Designing a minibinder for a bacterial Aha1-like protein

The target is the bacterial Activator of Hsp90 ATPase homologue 1/2-like C-terminal domain-containing protein.

Target sequence: MWKAWTTERGIRSFFSPDCRVDFKVDGRFEIFFDTSAPEGLQGSEGMRILAMERERMFSFTWNAPPDNPAIRSQRTFVNVHLFPLSGTRTRLLFRNIGYGQGDEWRRALQYFKNAWGNVVLPRLMYYLENGQYDWENPPDLLDYRLYRAER

Starting binder: QLQIRLYYAGGSKHPPKGLLVIISDDDSDEELEELIEFLEELLEEYEEEYEEEPDEDIEDMIEFLEDTIEMAEDELRRRR

Backbone model:
């Protein structure tokens, strides 16, 4: 779990194959989701690592996607807390905090519920179970998604 | 604000080997109540499986479900 978040190989395996990361406090944490877009519109350009506590906590800033330009210059942050149970079992608490008020922030919250909860974190679980994620022929992630009570 | 709770048991013999639960500030009271009902039903299924075939991975999933249900119930109480 820790190495998935804190190594380039890990990040490229579940988050995006395209990234520019420097694993230290105030290091770059730039994940590119659309490399065909202009620079600054590809992903998390300008985002930084806020904290690292070995095998316990990893934190970084985050921004809205390019299709929400009204708030894209503002930042949220993510805290990833790890609670190891045994060598193969762990709990992860993922918090994305710093959302403002208003319609654009509500839209961002809905977007990131889906992006984190139905895409990125299910891909992390897939990676931990199966190894290398095939970005060209992606597997179905339904077995790794949470059922929400309201759809 | 957005919170995601994840349990993962790599190498477990028991599917699913993990569970991911999403809780956010914009969940309605009804949505949280339905989530709790779903988690309680799932908890009952794991408790039955534990009775048939005790396993540490099942026990850890039960604890994860219990803690997650408590968190969702606390969020409902906080809104009142």
């Amino acid at each position: 779990m820790w190495k998935a978040w804190t190594t380039e190989r890990g990040i490229r395996s579940f988050f995006s194959p395209d990234c520019r990361v420097d694993f230290k406090v105030d290091g770059r944490f730039e994940i590119f989701f659309d490399t065909s877009a202009p620079e600054g519109l590809q992903g998390s350009e300008g985002m930084r690592i806020l904290a690292m506590e070995r095998e316990r906590m990893f934190s970084f800033t985050w921004n809205a996607p390019p299709d929400n330009p009204a708030i894209r210059s503002q930042r949220t942050f993510v805290n990833v807390h790890l609670f190891p149970l045994s060598g193969t079992r762990t709990r992860l608490l993922f918090r994305n905090i710093g959302y403002g008020q208003g319609d654009e922030w509500r839209r961002a919250l809905q977007y990131f519920k889906n992006a984190w909860g139905n895409v990125v974190l299910p891909r992390l679980m897939y990676y931990l179970e199966n190894g290398q994620y095939d970005w060209e022929n992606p597997p179905d992630l339904l077995d790794y998604r949470l059922y929400r009570a309201e759809r | 604000q957005l919170q995601i709770r994840l349990y993962y048991a790599g190498g477990s013999k028991h599917p699913p080997k993990g569970l991911l639960v999403i809780i956010s500030d914009d969940d309605s009271d009804e949505e949280l109540e339905e989530l709790i009902e779903f988690l309680e039903e799932l908890l009952e299924e794991y408790e039955e499986e534990y009775e048939e075939e005790p396993d540490e991975d099942i026990e850890d999933m039960i604890e994860f479900l219990e803690d997650t249900i408590e968190m969702a119930e606390d969020e409902l109480r906080r809104r009142r």

All structures here are predictions, and every effect on binding is computed from them rather than measured.

1. Problem: What does E31P do in the binder's first helix? Solution: It underperforms the starting design badly in silico, so the start remains the incumbent. Binder Glu31 lies near the like-charged target Glu150, but with proline no reliable pose emerges. Proline lacks a backbone NH and may disrupt the helix.

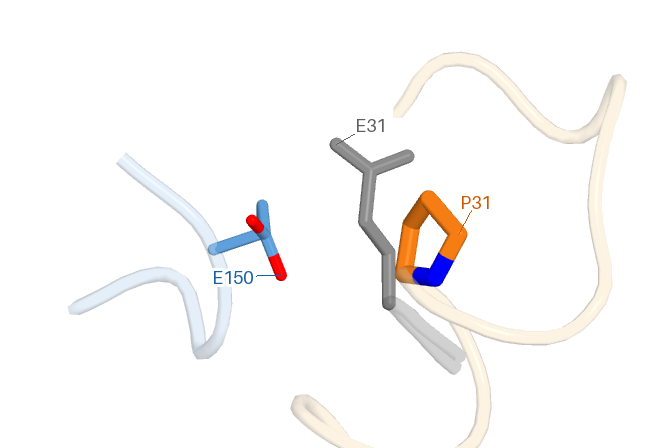
E31P laid onto the earlier pose near target Glu150, with the old side chain gray, the new one orange and target residues blue. The close-ups each come from a single predicted structure, whose polar contacts are dashed; the discussion ignores those that don't recur across predictions.

2. Problem: How does L2M fare in the binder's first strand? Solution: It ties with the incumbent in silico and is dropped. Methionine keeps leucine's backbone hydrogen bonding to target Asn96 and its packing against Phe112, Lys113 and Trp116, and adds Leu109. This patch seems to accept either hydrophobic side chain.

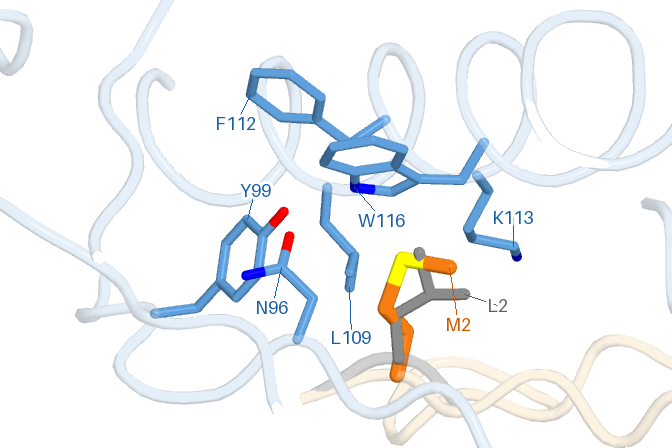
L2M with target Asn96, Leu109, Phe112, Lys113 and Trp116.

3. Problem: What follows from Q1Y/L2I/I22M, spanning the binder's N-terminus and both strands? Solution: The trio outperforms in silico and becomes the incumbent. Binder Tyr1 stays against target Ile97 but loses the hydrogen bond to Gly98. Binder Ile2 leaves target Trp116 and meets Tyr99 and Leu109. Binder Met22 keeps target Leu146, trades Gly117 for Lys113 and loses a hydrogen bond to Arg148. The packing may fit better, but no single mutation can be credited.

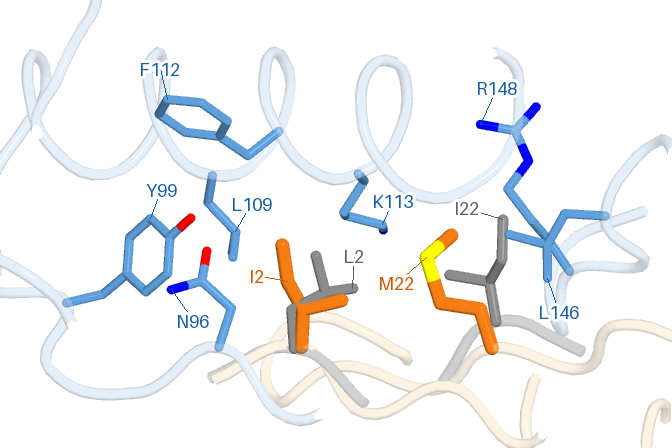
L2I/I22M with target Tyr99, Leu109, Phe112, Lys113 and Leu146.

4. Problem: What about Y1Q/T68S, at the binder's N-terminus and in its second helix? Solution: This pair outperforms the incumbent in silico and replaces it. The restored Gln1 only grazes the target, where tyrosine rested on target Ile97, and position 68 makes no lasting contact before or after. Elsewhere, binder Arg5 no longer sits close to the like-charged target Arg91. The mutated residues' own contacts do not explain the gain.

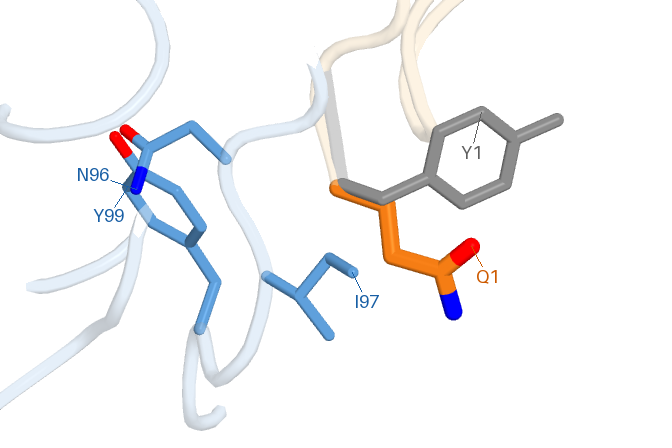
Y1Q with target Asn96, Ile97 and Tyr99.

5. Problem: How does Q3Y/L20M, one mutation in each binder strand, compare? Solution: In silico it is level with the incumbent, which stays. Binder Tyr3 adds target Ile97 to the existing Arg95 contact. Binder Met20 retains target Leu121, Pro122 and Met125, adding Leu146 and backbone pairing with Arg145. The extra contacts bring no net benefit.

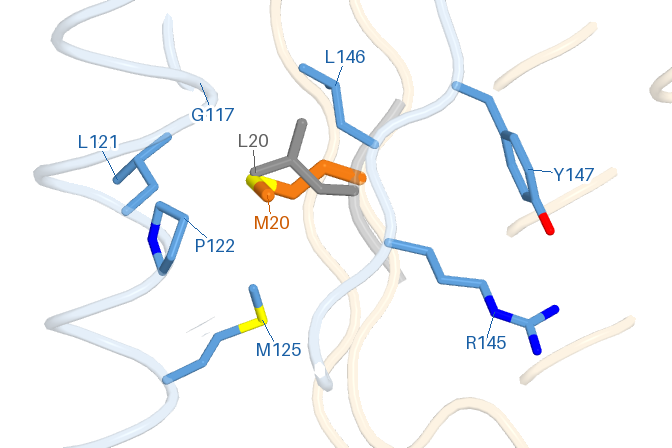
L20M with target Leu121, Pro122, Met125, Arg145 and Leu146.

6. Problem: What happens with Y8V/I23T, in the two binder strands? Solution: The variant underperforms in silico and is discarded. Valine keeps backbone pairing with target Thr90 and contact with Leu128, but loses tyrosine's packing and hydrogen bond with Glu129. Binder Lys17 also loses its salt bridge to that glutamate. Position 23 has little contact either way, so losing Glu129 is the likelier cause.

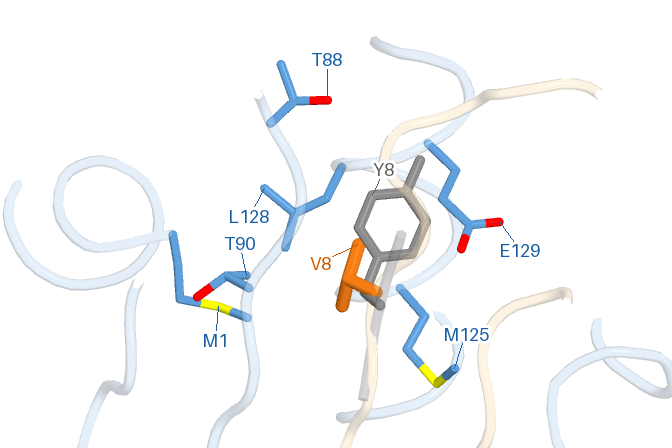
Y8V with target Thr90, Leu128 and Glu129.

7. Problem: What is the effect of I4Y in the binder's first strand? Solution: It underperforms by a wide margin in silico and is dropped. Binder Ile4 nestles against target Phe94, Trp116 and Leu121. Tyrosine keeps these and hydrogen-bonds to the backbone of target Lys113 and Gly117. Despite the added bonds, its bulky, polar-tipped ring probably crowds this hydrophobic site.

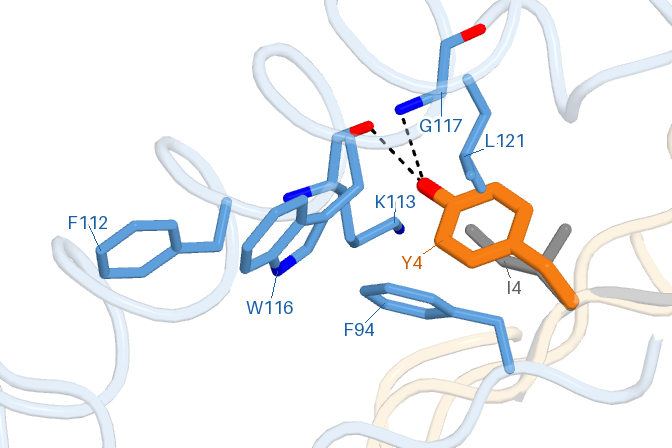
I4Y with target Phe94, Lys113, Trp116, Gly117 and Leu121.

8. Problem: How does L19D/E31K fare, in the binder's second strand and first helix? Solution: In silico it severely underperforms the incumbent, which stands. Binder Leu19 only brushes target Met125 and Tyr147, as binder Glu31 does target Arg151, yet the variant has no trustworthy pose. Aspartate is a poor strand former and might unsettle the fold, though the charge reversal could also contribute.

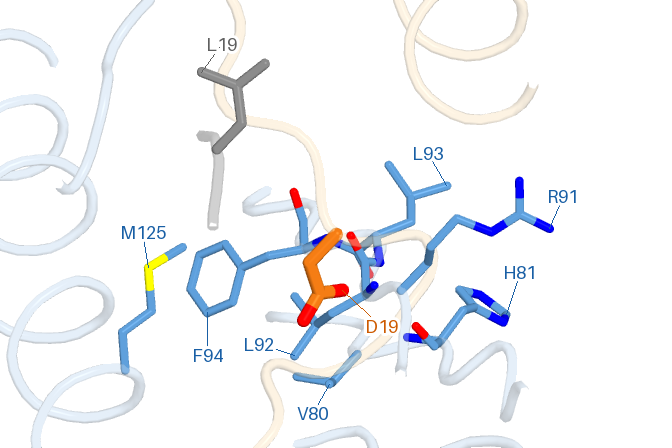
L19D laid onto the earlier pose, with target Leu92, Leu93, Phe94 and Met125.

9. Problem: What does P16L do in the loop between the binder's strands? Solution: It makes no real difference in silico and is not kept. Neither proline nor leucine holds a stable contact with the target in this comparison, which may explain the tolerance.

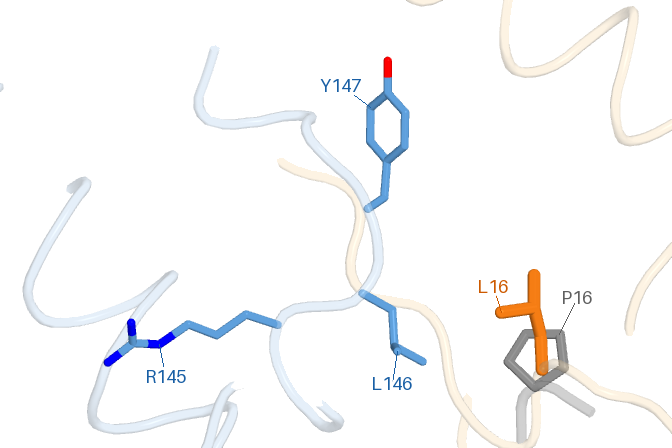
P16L with target Arg145, Leu146 and Tyr147.

10. Problem: What comes of R5L in the binder's first strand? Solution: Leucine outperforms arginine in silico, giving a new incumbent. Both rest on target Leu93. Elsewhere, binder Tyr8 gains target Met125 and binder Leu35 gains target Arg148, while binder Tyr7 and Glu63 lose target Arg91. A medium-sized aliphatic side chain plausibly suits Leu93, and it removes positive charge from an arginine-rich face of the target.

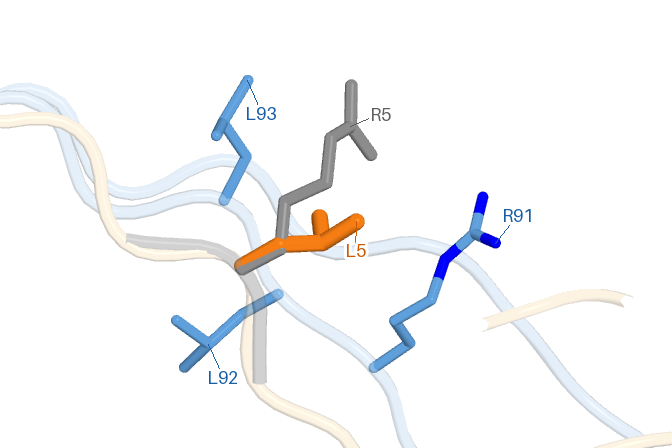
R5L with target Arg91, Leu92 and Leu93.

11. Problem: How does D67T compare, in the binder's second helix? Solution: The mutation underperforms in silico, so aspartate stays. Binder Asp67 packs against target Arg91 and forms a salt bridge, whereas threonine offers only a hydrogen bond. Negative charge appears to matter here.

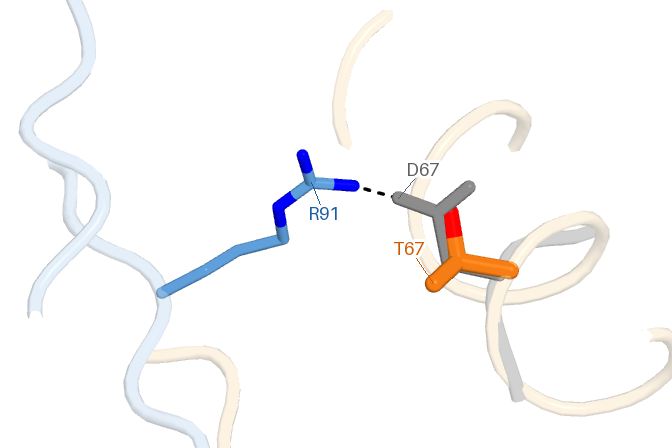
D67T with target Arg91.

12. Problem: What does L5F do in the binder's first strand? Solution: Phenylalanine underperforms leucine in silico and is not adopted. Both touch target Leu93, so the contacts leave the difference unexplained. The larger, rigid ring may simply fit less well.

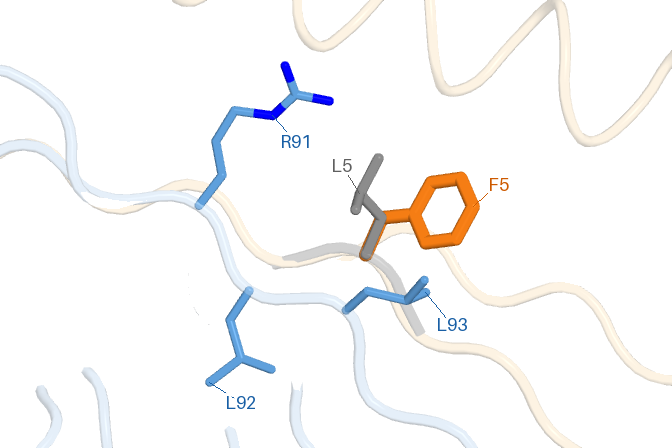
L5F with target Arg91, Leu92 and Leu93.

13. Problem: What follows from Y7L/K17A/D67E, in the binder's first strand, the following loop and the second helix? Solution: The set underperforms heavily in silico and is discarded. Binder Leu7 only skims target Leu85, where tyrosine packed. Binder Ala17 touches target Tyr144 but gives up lysine's salt bridge to Glu129. Binder Glu67 preserves the bridge to target Arg91, so suspicion falls mainly on the other two mutations.

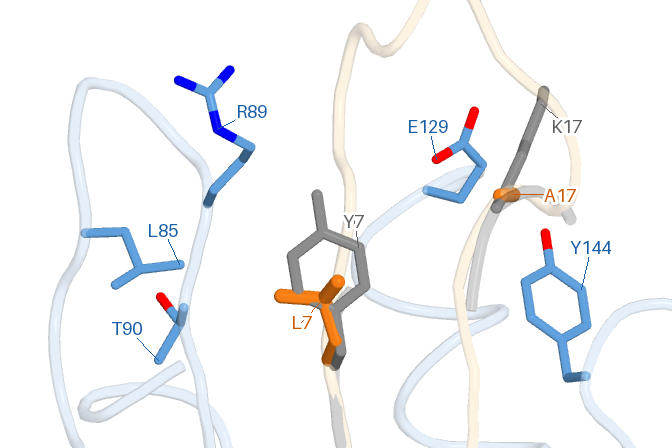
Y7L/K17A with target Leu85, Glu129 and Tyr144.

14. Problem: What about Q3F/L5V/D26E, in the binder's first strand and the loop before its first helix? Solution: The incumbent holds, as the variant greatly underperforms in silico. Binder Phe3 still lies against target Arg95, but binder Val5 shifts from target Leu93 to Arg91. Binder Glu26 keeps target Leu109 while losing aspartate's hydrogen bond to Gln110 and salt bridge to Lys113. Side-chain length may matter at both 5 and 26, though the effects cannot be separated.

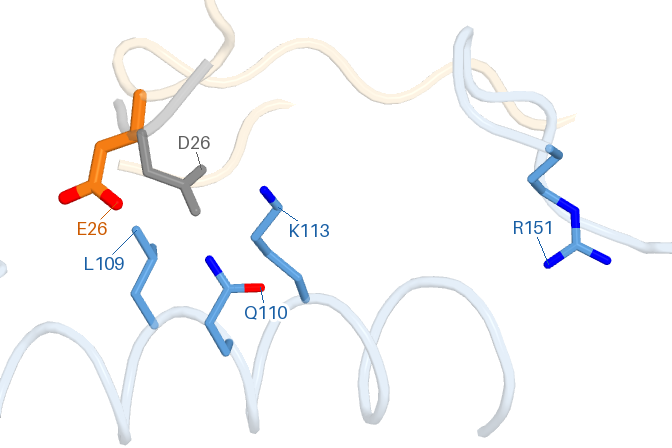
D26E with target Leu109, Gln110 and Lys113.

15. Problem: How does Q3Y fare alone in the binder's first strand? Solution: It underperforms in silico, and glutamine stays. Tyrosine again adds target Ile97 to Arg95, while binder Tyr8 loses target Met125. The contacts give no clear reason for the decline. Round 5 tied with this mutation, but it also had Met20 and a different incumbent.

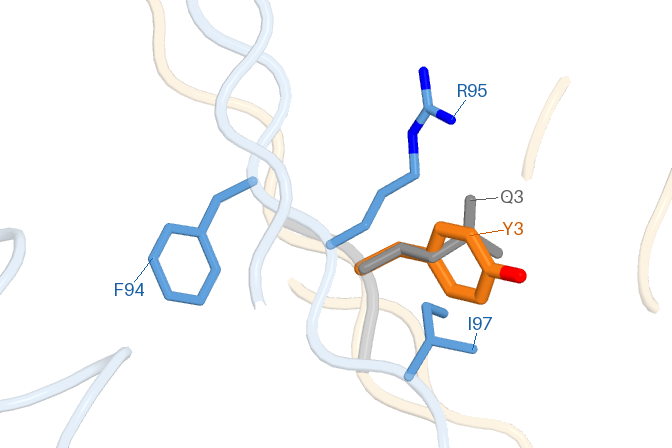
Q3Y with target Phe94, Arg95 and Ile97.

16. Problem: What happens with Q3Y/L20W/E34R, across both binder strands and the first helix? Solution: In silico it underperforms sharply and is dropped. Binder Tyr3 behaves as before, and binder Arg34 loses glutamate's faint contact with target Glu150. Binder Trp20 touches only target Gly117, abandoning leucine's packing with Leu121, Pro122, Met125 and Leu146 and its backbone pairing with Arg145 and Tyr147. Tryptophan is probably too large, although it is not tested alone.

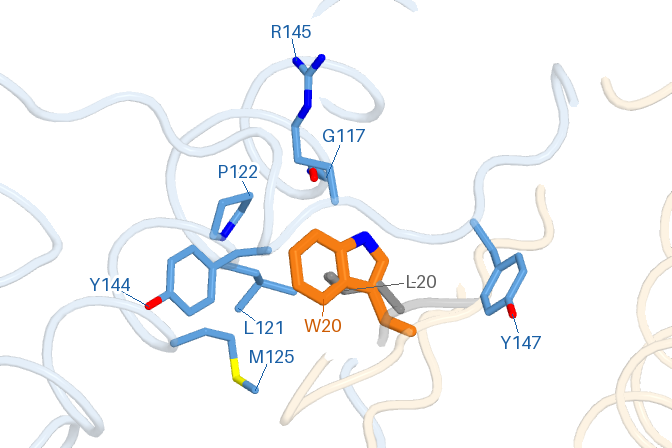
L20W with target Gly117, Leu121, Pro122, Met125, Arg145 and Tyr147.

17. Problem: What does Q1D/L6E do at the binder's N-terminus and first strand? Solution: The pair underperforms by a large margin in silico and is not kept. Binder Asp1 retains target Ile97 and adds hydrogen bonds to the backbone of Gly98 and Tyr99. Binder Glu6 keeps target Leu92 and Met125 but loses Leu121. Placing a charge among these hydrophobic residues is the likely cost.

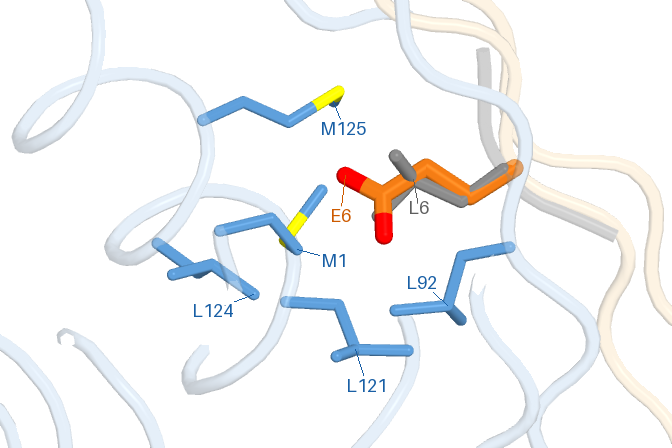
L6E with target Leu92, Leu121 and Met125.

The best design is the incumbent from round 10, carrying L2I/R5L/I22M/T68S. It far outperforms the start in silico, and its interface is predicted with confidence.

Final binder: QIQILLYYAGGSKHPPKGLLVMISDDDSDEELEELIEFLEELLEEYEEEYEEEPDEDIEDMIEFLEDSIEMAEDELRRRR

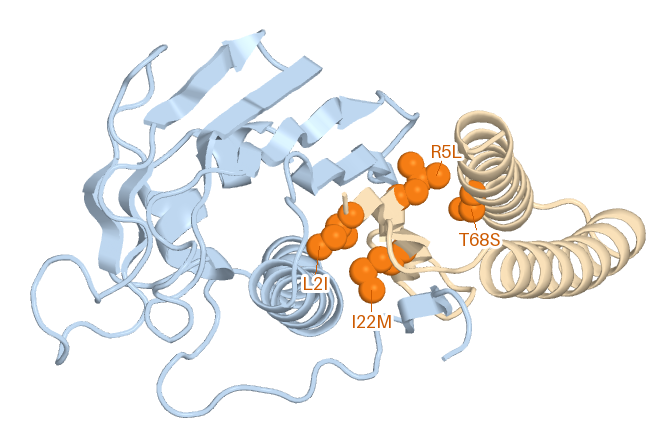
The final complex, with the target pale blue, the binder pale orange and side chains that differ from the start as orange spheres.

The predictions favor a binder whose first strand pairs with target Thr90, Leu92, Phe94 and Asn96, and whose second pairs with target Arg145 and Tyr147. Medium-sized hydrophobic side chains carry the center. Binder Ile4, Leu6 and Leu20 cover the target surface formed by Phe94, Trp116, Leu121 and Met125, flanked by binder Ile2 and Met22, while binder Leu5 rests on target Leu93.

Around the rim, the models favor complementary polar groups. Binder Tyr8 and Lys17 engage target Glu129, and binder Asp26 and Asp27 meet target Lys113. The acidic binder residues 56, 57 and 60 face target Arg89, and binder Asp67 faces target Arg91.

The predictions argue against aromatic rings at binder positions 4 and 5, tyrosine at 3, proline at 31 and loss of the charge at 67. Less certainly, because other mutations came with them, they disfavor tryptophan at 20, acidic residues at 6 or 19, and loss of the contacts to target Glu129. Fit and charge appear to count for more than added contacts.